A binder at this site on a Bacteroidota NadR/Ttd14 AAA domain-containing protein had to cover aromatic and aliphatic side chains while accommodating the charged groups beside them, which are costly to remove from water without a partner.

Target sequence: MVFINYKMPNIRRILITGSPGSGKTTIIRGLRNRGYMVFDEFSRSLIKGFENKNLFLKDPINFSAKLLERRIKQFNDAKKNKKVKNNLVFYDRGIQEISGYLRAIGLENSSWEKKLTDYRYDKVFIAPPWKEIYINDKQRFETYKEAKIYYRFIKASYEIKHELIEIPKIDIESRIDFVESYVL

Starting design, a two-helix minibinder of 66 residues: SREALERRAADYVRRILDLVPEYDRLEARLAEDPGSHEISDAMKEAVDRIDMFYHFWLVTIAALRQ

Computed backbone of the complex, before any changes:
Amino acid sequence: MVFINYKMPNIRRILITGSPGSGKTTIIRGLRNRGYMVFDEFSRSLIKGFENKNLFLKDPINFSAKLLERRIKQFNDAKKNKKVKNNLVFYDRGIQEISGYLRAIGLENSSWEKKLTDYRYDKVFIAPPWKEIYINDKQRFETYKEAKIYYRFIKASYEIKHELIEIPKIDIESRIDFVESYVL
Amino acid sequence: SREALERRAADYVRRILDLVPEYDRLEARLAEDPGSHEISDAMKEAVDRIDMFYHFWLVTIAALRQ
């Protein structure tokens, strides 16, 4: 039997999305605790951008376009990481959430639309809203209703190019094991 | 209703802007105690809430523009 020459492993991009109040943050934290690399949606500088220079208040569409550019950069940056566990990188939310918003409000930018069709994650997991999580939040049923609307919106945005895997409403360790079972 | 959507959009913006100073205070505290899981977790929770209100704001504005 002849040994095959080593090739650089292909990094696979795994997206975790979901409505707020779905337990997504605890899944992401658990994946990090198991040693996986995760790209966050908001950086320290983006948080400062909400307050500094009033970028969000003065031009929220442009703010959202800049966030989209950041997500695209993070998508491209996956290949720059050679020492990632099991050749997997995880994304906490992604491109299609922001692009779906821009499309829904009628922005006609063929440059963005063409670029967006080139960005496909290898697996997309979606966590549905979980009513019991919302009961323990000061954003009661009103935010749960919005979470359900948001869930359908982001699901539709990702389904254009992806098969979505719904994360079951079970304990956190089992949810993380579920994600690993699909990607390992 | 349109009036209800406008009120919700404004409320989400207010909540985001209230959370940013809280994030800044936590960041300063973490710099003084870099190993604190308590402070690090609180910062992550603040970011998660900003993320929640931003995405709810997005959906609400999209609805208002229909």
């Amino acid at each position: 039997m002849v040994f095959i020459n080593y090739k650089m492993p292909n990094i696979r991009r795994i997206l975790i999305t979901g409505s707020p109040g779905s337990g997504k943050t605890t899944i992401i934290r658990g994946l990090r605790n198991r040693g996986y690399m995760v790209f966050d949606e908001f950086s320290r500088s983006l948080i400062k951008g909400f307050e500094n220079k009033n970028l969000f208040l003065k031009d929220p569409i442009n703010f959202s376009a800049k966030l989209l550019e950041r997500r695209i950069k993070q998508f491209n940056d996956a290949k720059k990481n050679k020492k990632v566990k099991n050749n997997l990188v995880f994304y906490d939310r992604g491109i299609q959430e922001i692009s779906g918003y821009l499309r829904a409000i009628g922005l006609e930018n063929s440059s963005w639309e063409k670029k967006l069709t080139d960005y496909r994650y290898d697996k997309v997991f979606i966590a549905p809203p979980w009513k019991e999580i919302y009961i323990n939040d000061k954003q009661r049923f009103e935010t749960y209703k919005e979470a359900k609307i948001y869930y359908r919106f982001i699901k539709a945005s990702y389904e254009i190019k992806h098969e979505l895997i719904e994360i079951p409403k079970i304990d956190i360790e089992s949810r993380i094991d579920f994600v690993e079972s699909y990607v390992l | 209703s349109r009036e209800a959507l406008e009120r919700r959009a404004a409320d989400y913006v207010r909540r985001i802007l209230d959370l940013v100073p809280e994030y800044d205070r936590l960041e300063a505290r973490l710099a003084e105690d870099p190993g604190s899981h308590e402070i690090s977790d609180a910062m992550k929770e603040a970011v998660d809430r900003i993320d929640m209100f931003y995405h709810f704001w997005l959906v609400t504005i999209a609805a208002l523009r229909q």

All structures and binding outcomes were computational estimates, not measurements. Each variant was made from the template, the best design up to that point, and its substitutions were carried forward only where stated. Substituted positions always belong to the binder.

## Variant 1: I16Y and D48E

I16 in helix 1 lay against target F50, and D48 in helix 2 hydrogen-bonded to target T25. Predicted affinity fell with I16Y and D48E. Y16 met target F56, while E48 touched target T25 and formed a salt bridge with R29. Either larger side chain may have fitted poorly.

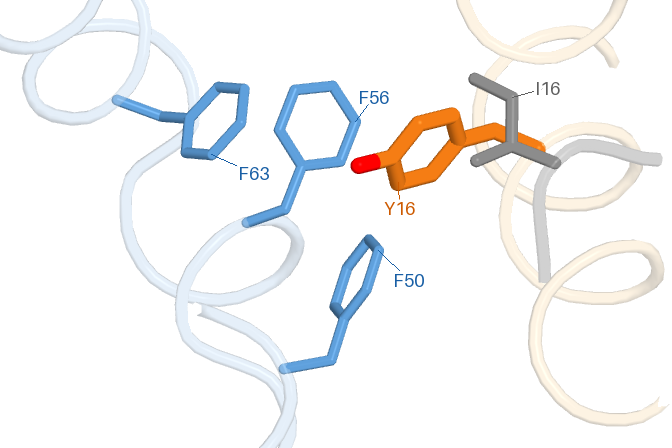
I16Y near target F50, F56 and F63, with the old side chain gray, the new one orange and target residues blue. Throughout, dashed lines are the polar contacts of just the one model drawn; the description keeps to bonds found in a majority of the models.

## Variant 2: F53D

F53 in helix 2 had no persistent target partner. F53D left predicted affinity about the same. Although the binder shifted, aspartate also found no partner, suggesting that this position contributed little.

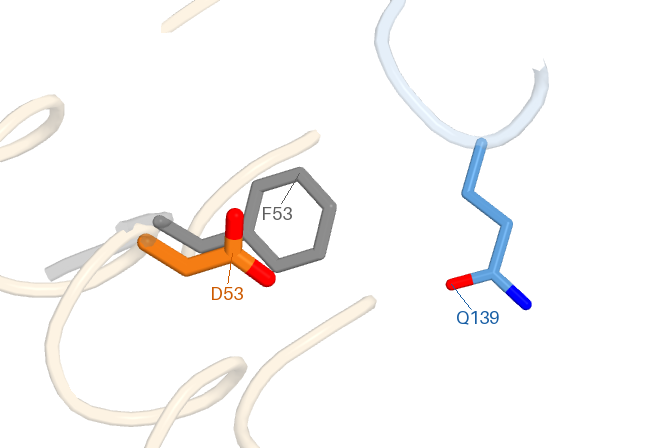
F53D with target Q139.

## Variant 3: Q66I

The terminal Q66 hydrogen-bonded to the backbone of target A104. Q66I was computed to be neutral. Isoleucine made no lasting contact, so the bond appeared dispensable.

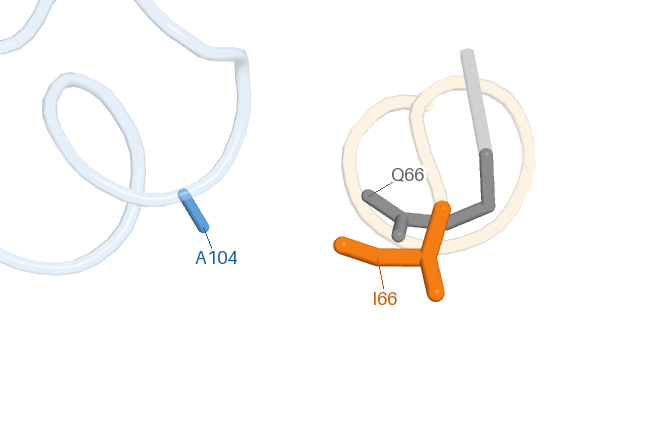
Q66I with target A104.

## Variant 4: F56M

Binder F56 in helix 2 rested against target P20, T143, E146 and A147. F56M was predicted to strengthen binding greatly, and this variant became the template. Methionine contacted target I149 in a shifted pose, where binder R15 replaced R8 as the salt-bridge partner of target E146. The gain may have come from this repositioning more than from methionine itself.

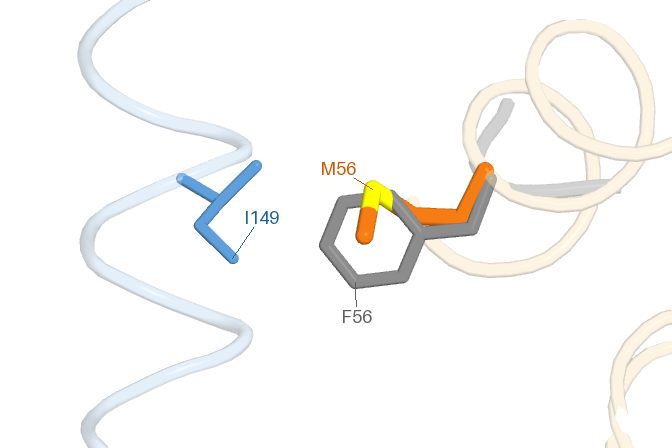
F56M near target I149, with the old binder superimposed on the new pose.

## Variant 5: V20I

V20 in helix 1 touched target F50 and E51. Predicted affinity barely changed with V20I. Isoleucine contacted target I47 and E51, apparently trading one hydrophobic partner for another.

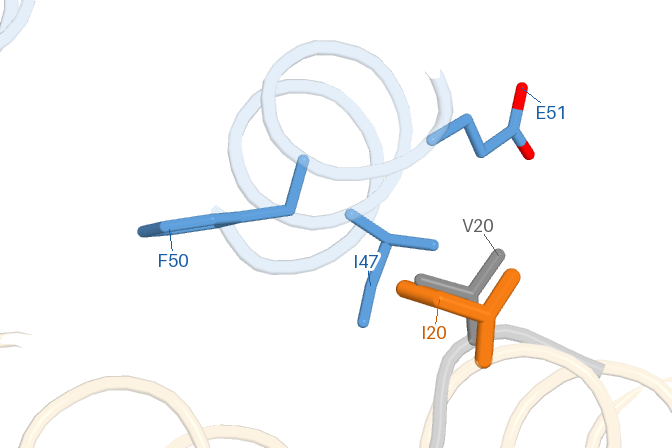
V20I with target I47, F50 and E51.

## Variant 6: Y12D and V20M

In helix 1, Y12 grazed target E146, and V20 met target F50 and E51. Y12D with V20M had little predicted effect. D12 lacked a stable contact, whereas M20 reached target I47 as well as F50 and E51. Position 20 seemed to tolerate several nonpolar shapes.

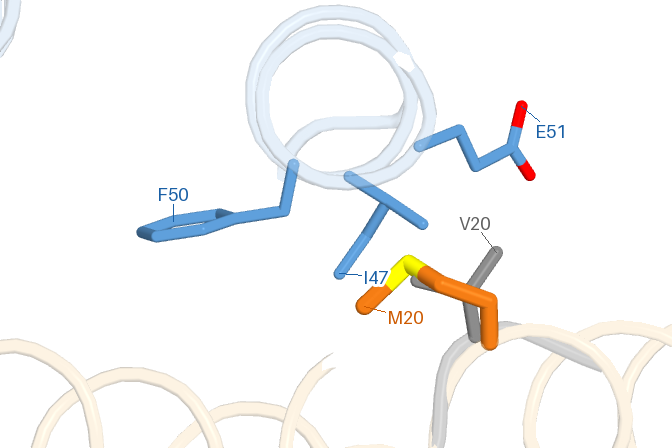
V20M with target I47, F50 and E51.

## Variant 7: I16A and Y23F

These helix 1 substitutions replaced I16, which contacted target F50 and F56, and Y23, which contacted target S43 and I47. Predicted binding held steady. A16 lost its partners, and F23 kept target I47. New contacts from binder V13 and L17 to target L57 and F56, respectively, may have compensated.

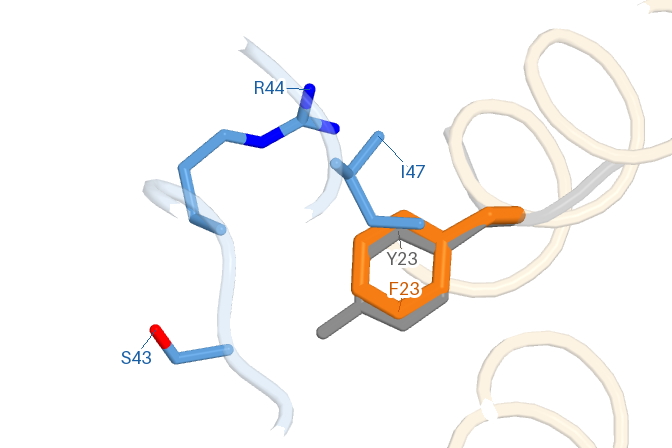
Y23F with target S43, R44 and I47.

## Variant 8: D41Q

D41 in helix 2 touched target T25 and formed a salt bridge with R29. D41Q made no appreciable difference to computed affinity. Glutamine hydrogen-bonded to target T26 and R29, plausibly offsetting the lost charge pair.

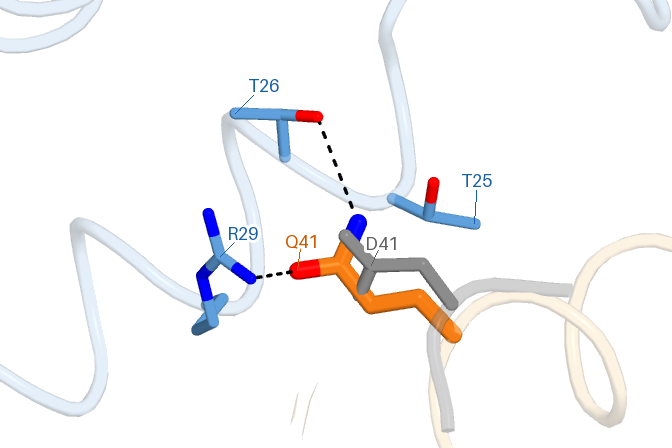
D41Q with target T25, T26 and R29.

## Variant 9: Y12N and V47I

Y12 only brushed target E146, while V47 in helix 2 sat against target E41, S43 and I47. Together, Y12N and V47I were predicted to be neutral. N12 had no regular partner, and binder I47 met target S43, L46 and I47, probably preserving similar packing.

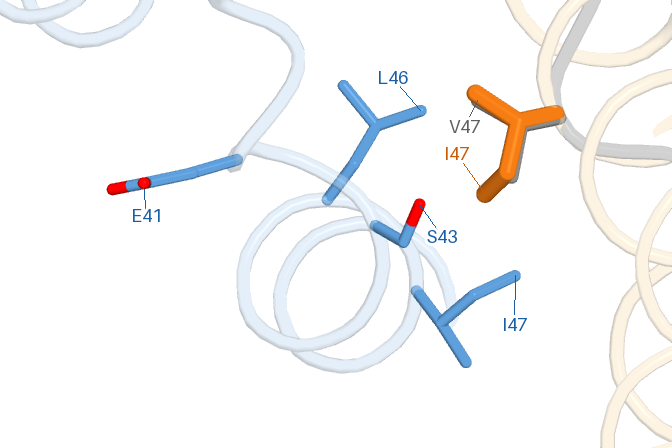
V47I with target E41, S43, L46 and I47.

## Variant 10: D24E and E45L

D24 in helix 1 lay near the like-charged target E51, and E45 in helix 2 hydrogen-bonded to target T25. Predicted affinity stayed level with D24E and E45L. E24 retained the charge mismatch, while L45 met target P20, perhaps exchanging a polar contact for a comparable nonpolar one.

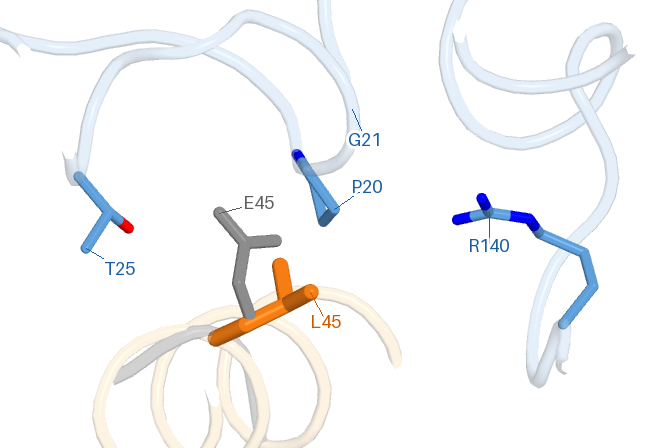
E45L with target P20, G21, T25 and R140.

## Variant 11: K44A

K44 in helix 2 formed a salt bridge with target D40, touched T25 and lay near the positive R32. K44A was predicted to destabilize the complex. Alanine contacted target R29, the pose shifted, and binder R15 left target E146 for E142. The lysine salt bridge had probably helped position the binder.

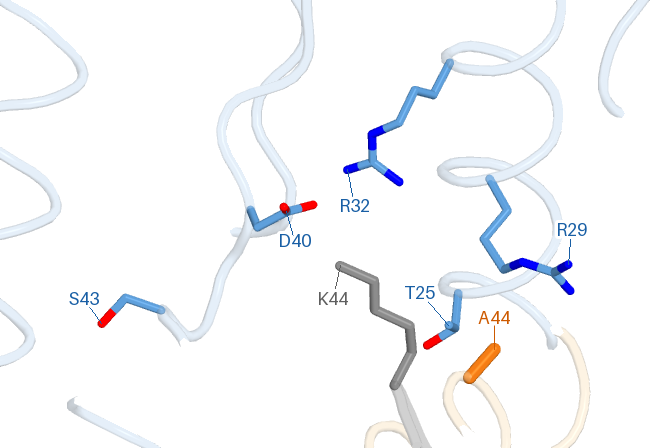
K44A with target T25, R29, R32 and D40.

## Variant 12: R15Y and H55Y

R15 in helix 1 paired with target E146 and hydrogen-bonded to the F141 backbone, while H55 in helix 2 lay against target Y101 and Y150. Changing both to tyrosine left predicted binding essentially unaltered. Y15 rested on target F141, and Y55 added target F153. Extra aromatic packing may have balanced the lost salt bridge.

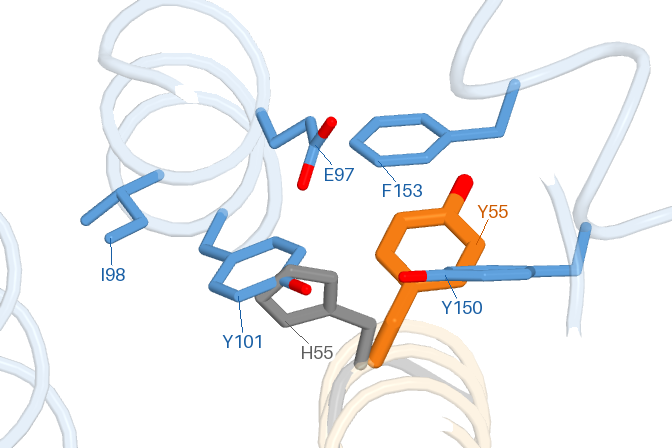
H55Y with target Y101, Y150 and F153.

## Variant 13: R49Y and A62H

In helix 2, R49 contacted target P20 and F141 and paired with E142, but sat near the positive R140. Binder A62 scarcely reached target I105. Predicted affinity rose with R49Y and A62H, and both entered the template. Y49 lay against target P20 and Y134, and H62 against target A104 and I105. Reduced repulsion or added packing could have contributed, but neither substitution was tested alone.

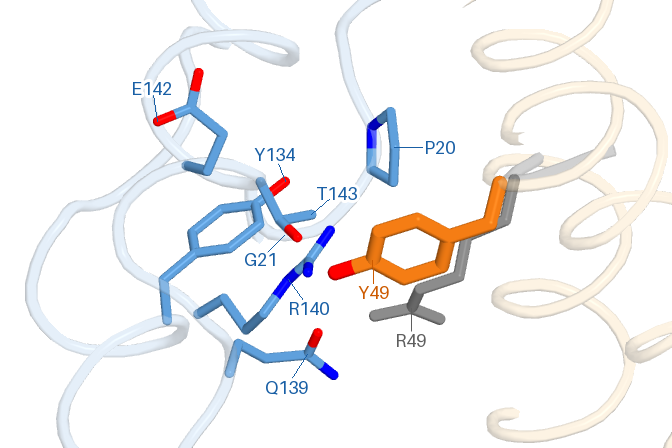
R49Y with target P20, Y134, R140 and E142.

## Variant 14: D24N and H62S

D24 now formed a salt bridge with target R44 near E51, and H62 covered target A104 and I105. D24N with H62S produced no clear change in computed affinity. N24 hydrogen-bonded to target R44, and S62 to the target A104 backbone, possibly making up for the lost interactions.

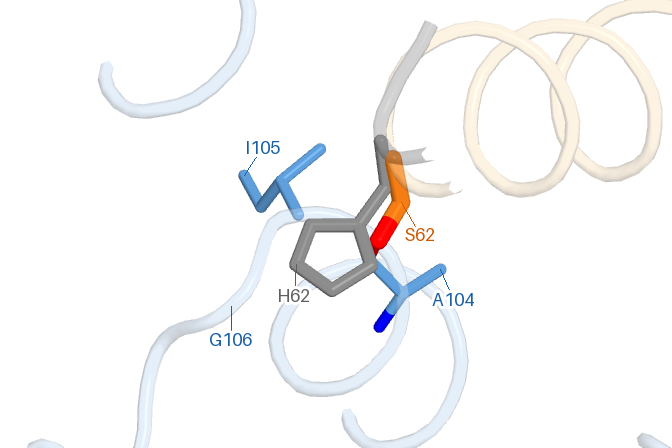
H62S with target A104, I105 and G106.

## Variant 15: V47S and M52F

In helix 2, V47 contacted target E41, S43, L46 and I47, and M52 contacted target P20, A147 and Y150. V47S with M52F was computed to be unfavorable. S47 gave up that packing for a hydrogen bond to target R93, while F52 added target T143 and E146. Lost hydrophobic contact at 47 or crowding at 52 could have been responsible.

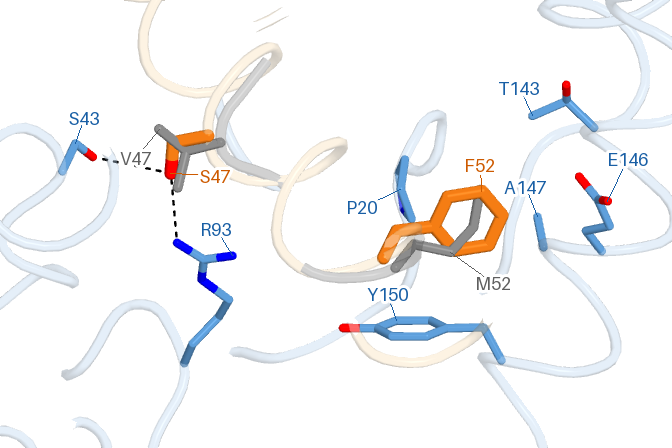
M52F and V47S with target P20, S43, R93, E146 and Y150.

## Variant 16: H55W and M56F

H55 touched target G100, Y101, Y150 and F153, and M56 touched target I149 and Y150. H55W with M56F was predicted to improve binding, giving a new template. W55 contacted target Y101, I149, Y150 and F153, and binder F56 met target E146 and I149. The larger indole may have filled this aromatic patch better, although its effect was not isolated. The restored phenylalanine sat differently than at the start, suggesting that the preference at 56 depended on pose and neighbors.

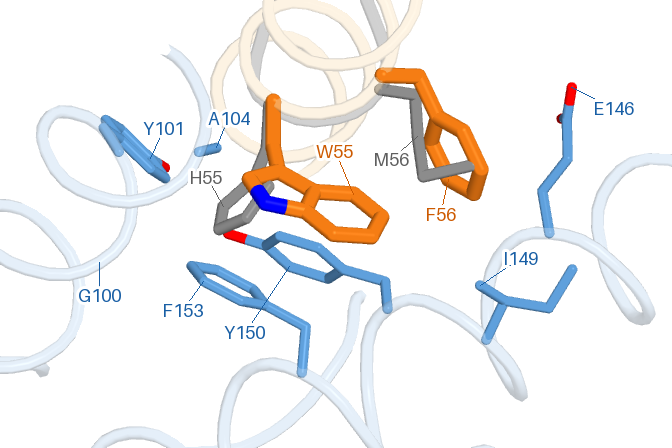
H55W and M56F with target Y101, E146, I149, Y150 and F153.

## Variant 17: Y49L

Y49 contacted target P20, Y134 and T143 and hydrogen-bonded to Y134. Predicted affinity was similar after Y49L. Leucine kept only target P20, suggesting that nonpolar contact there was sufficient.

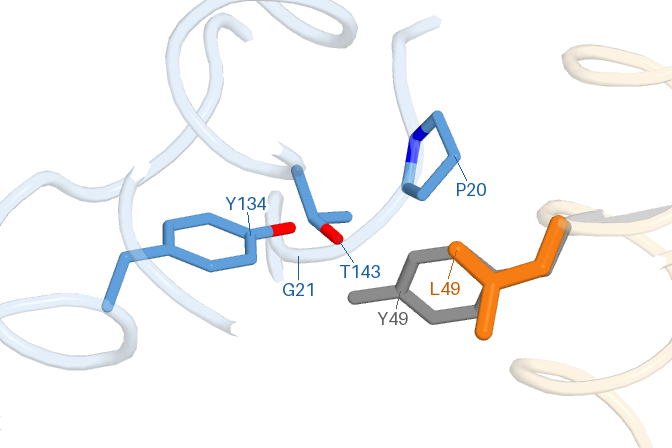
Y49L with target P20, G21, Y134 and T143.

## Final design and target preferences

Variant 16 was the best overall, with predicted binding far stronger than at the start. It retained R49Y, H55W and A62H, while position 56 had returned to phenylalanine.

Final sequence: SREALERRAADYVRRILDLVPEYDRLEARLAEDPGSHEISDAMKEAVDYIDMFYWFWLVTIHALRQ

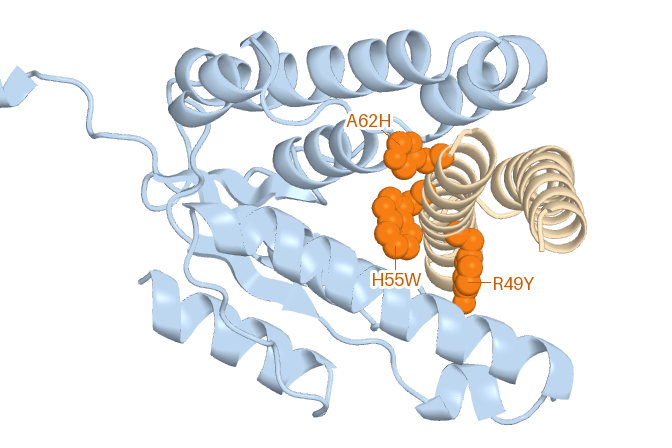
The final complex, with the target pale blue, the binder pale orange and side chains that differ from the start as orange spheres.

The predictions favored a largely hydrophobic face on binder helix 2. This included a large aromatic at 55 against target Y101, Y150 and F153, methionine or phenylalanine at 56 against target I149 depending on context, and tyrosine or leucine at 49 against target P20. Valine or isoleucine suited position 47, and histidine or serine suited 62. Binder Y54 and W57 covered the region around target F56 and P60 but were never varied.

Around that face, the models favored keeping binder K44 paired with target D40. Binder R15 paired with target E146, and binder D48 with target K24 and R93, although neither was tested alone. Binder positions 12, 20, 41, 53 and 66 tolerated the changes tried. The predictions argued against trimming K44 to alanine, enlarging 16 and 48 together, or combining a small polar residue at 47 with an aromatic at 52.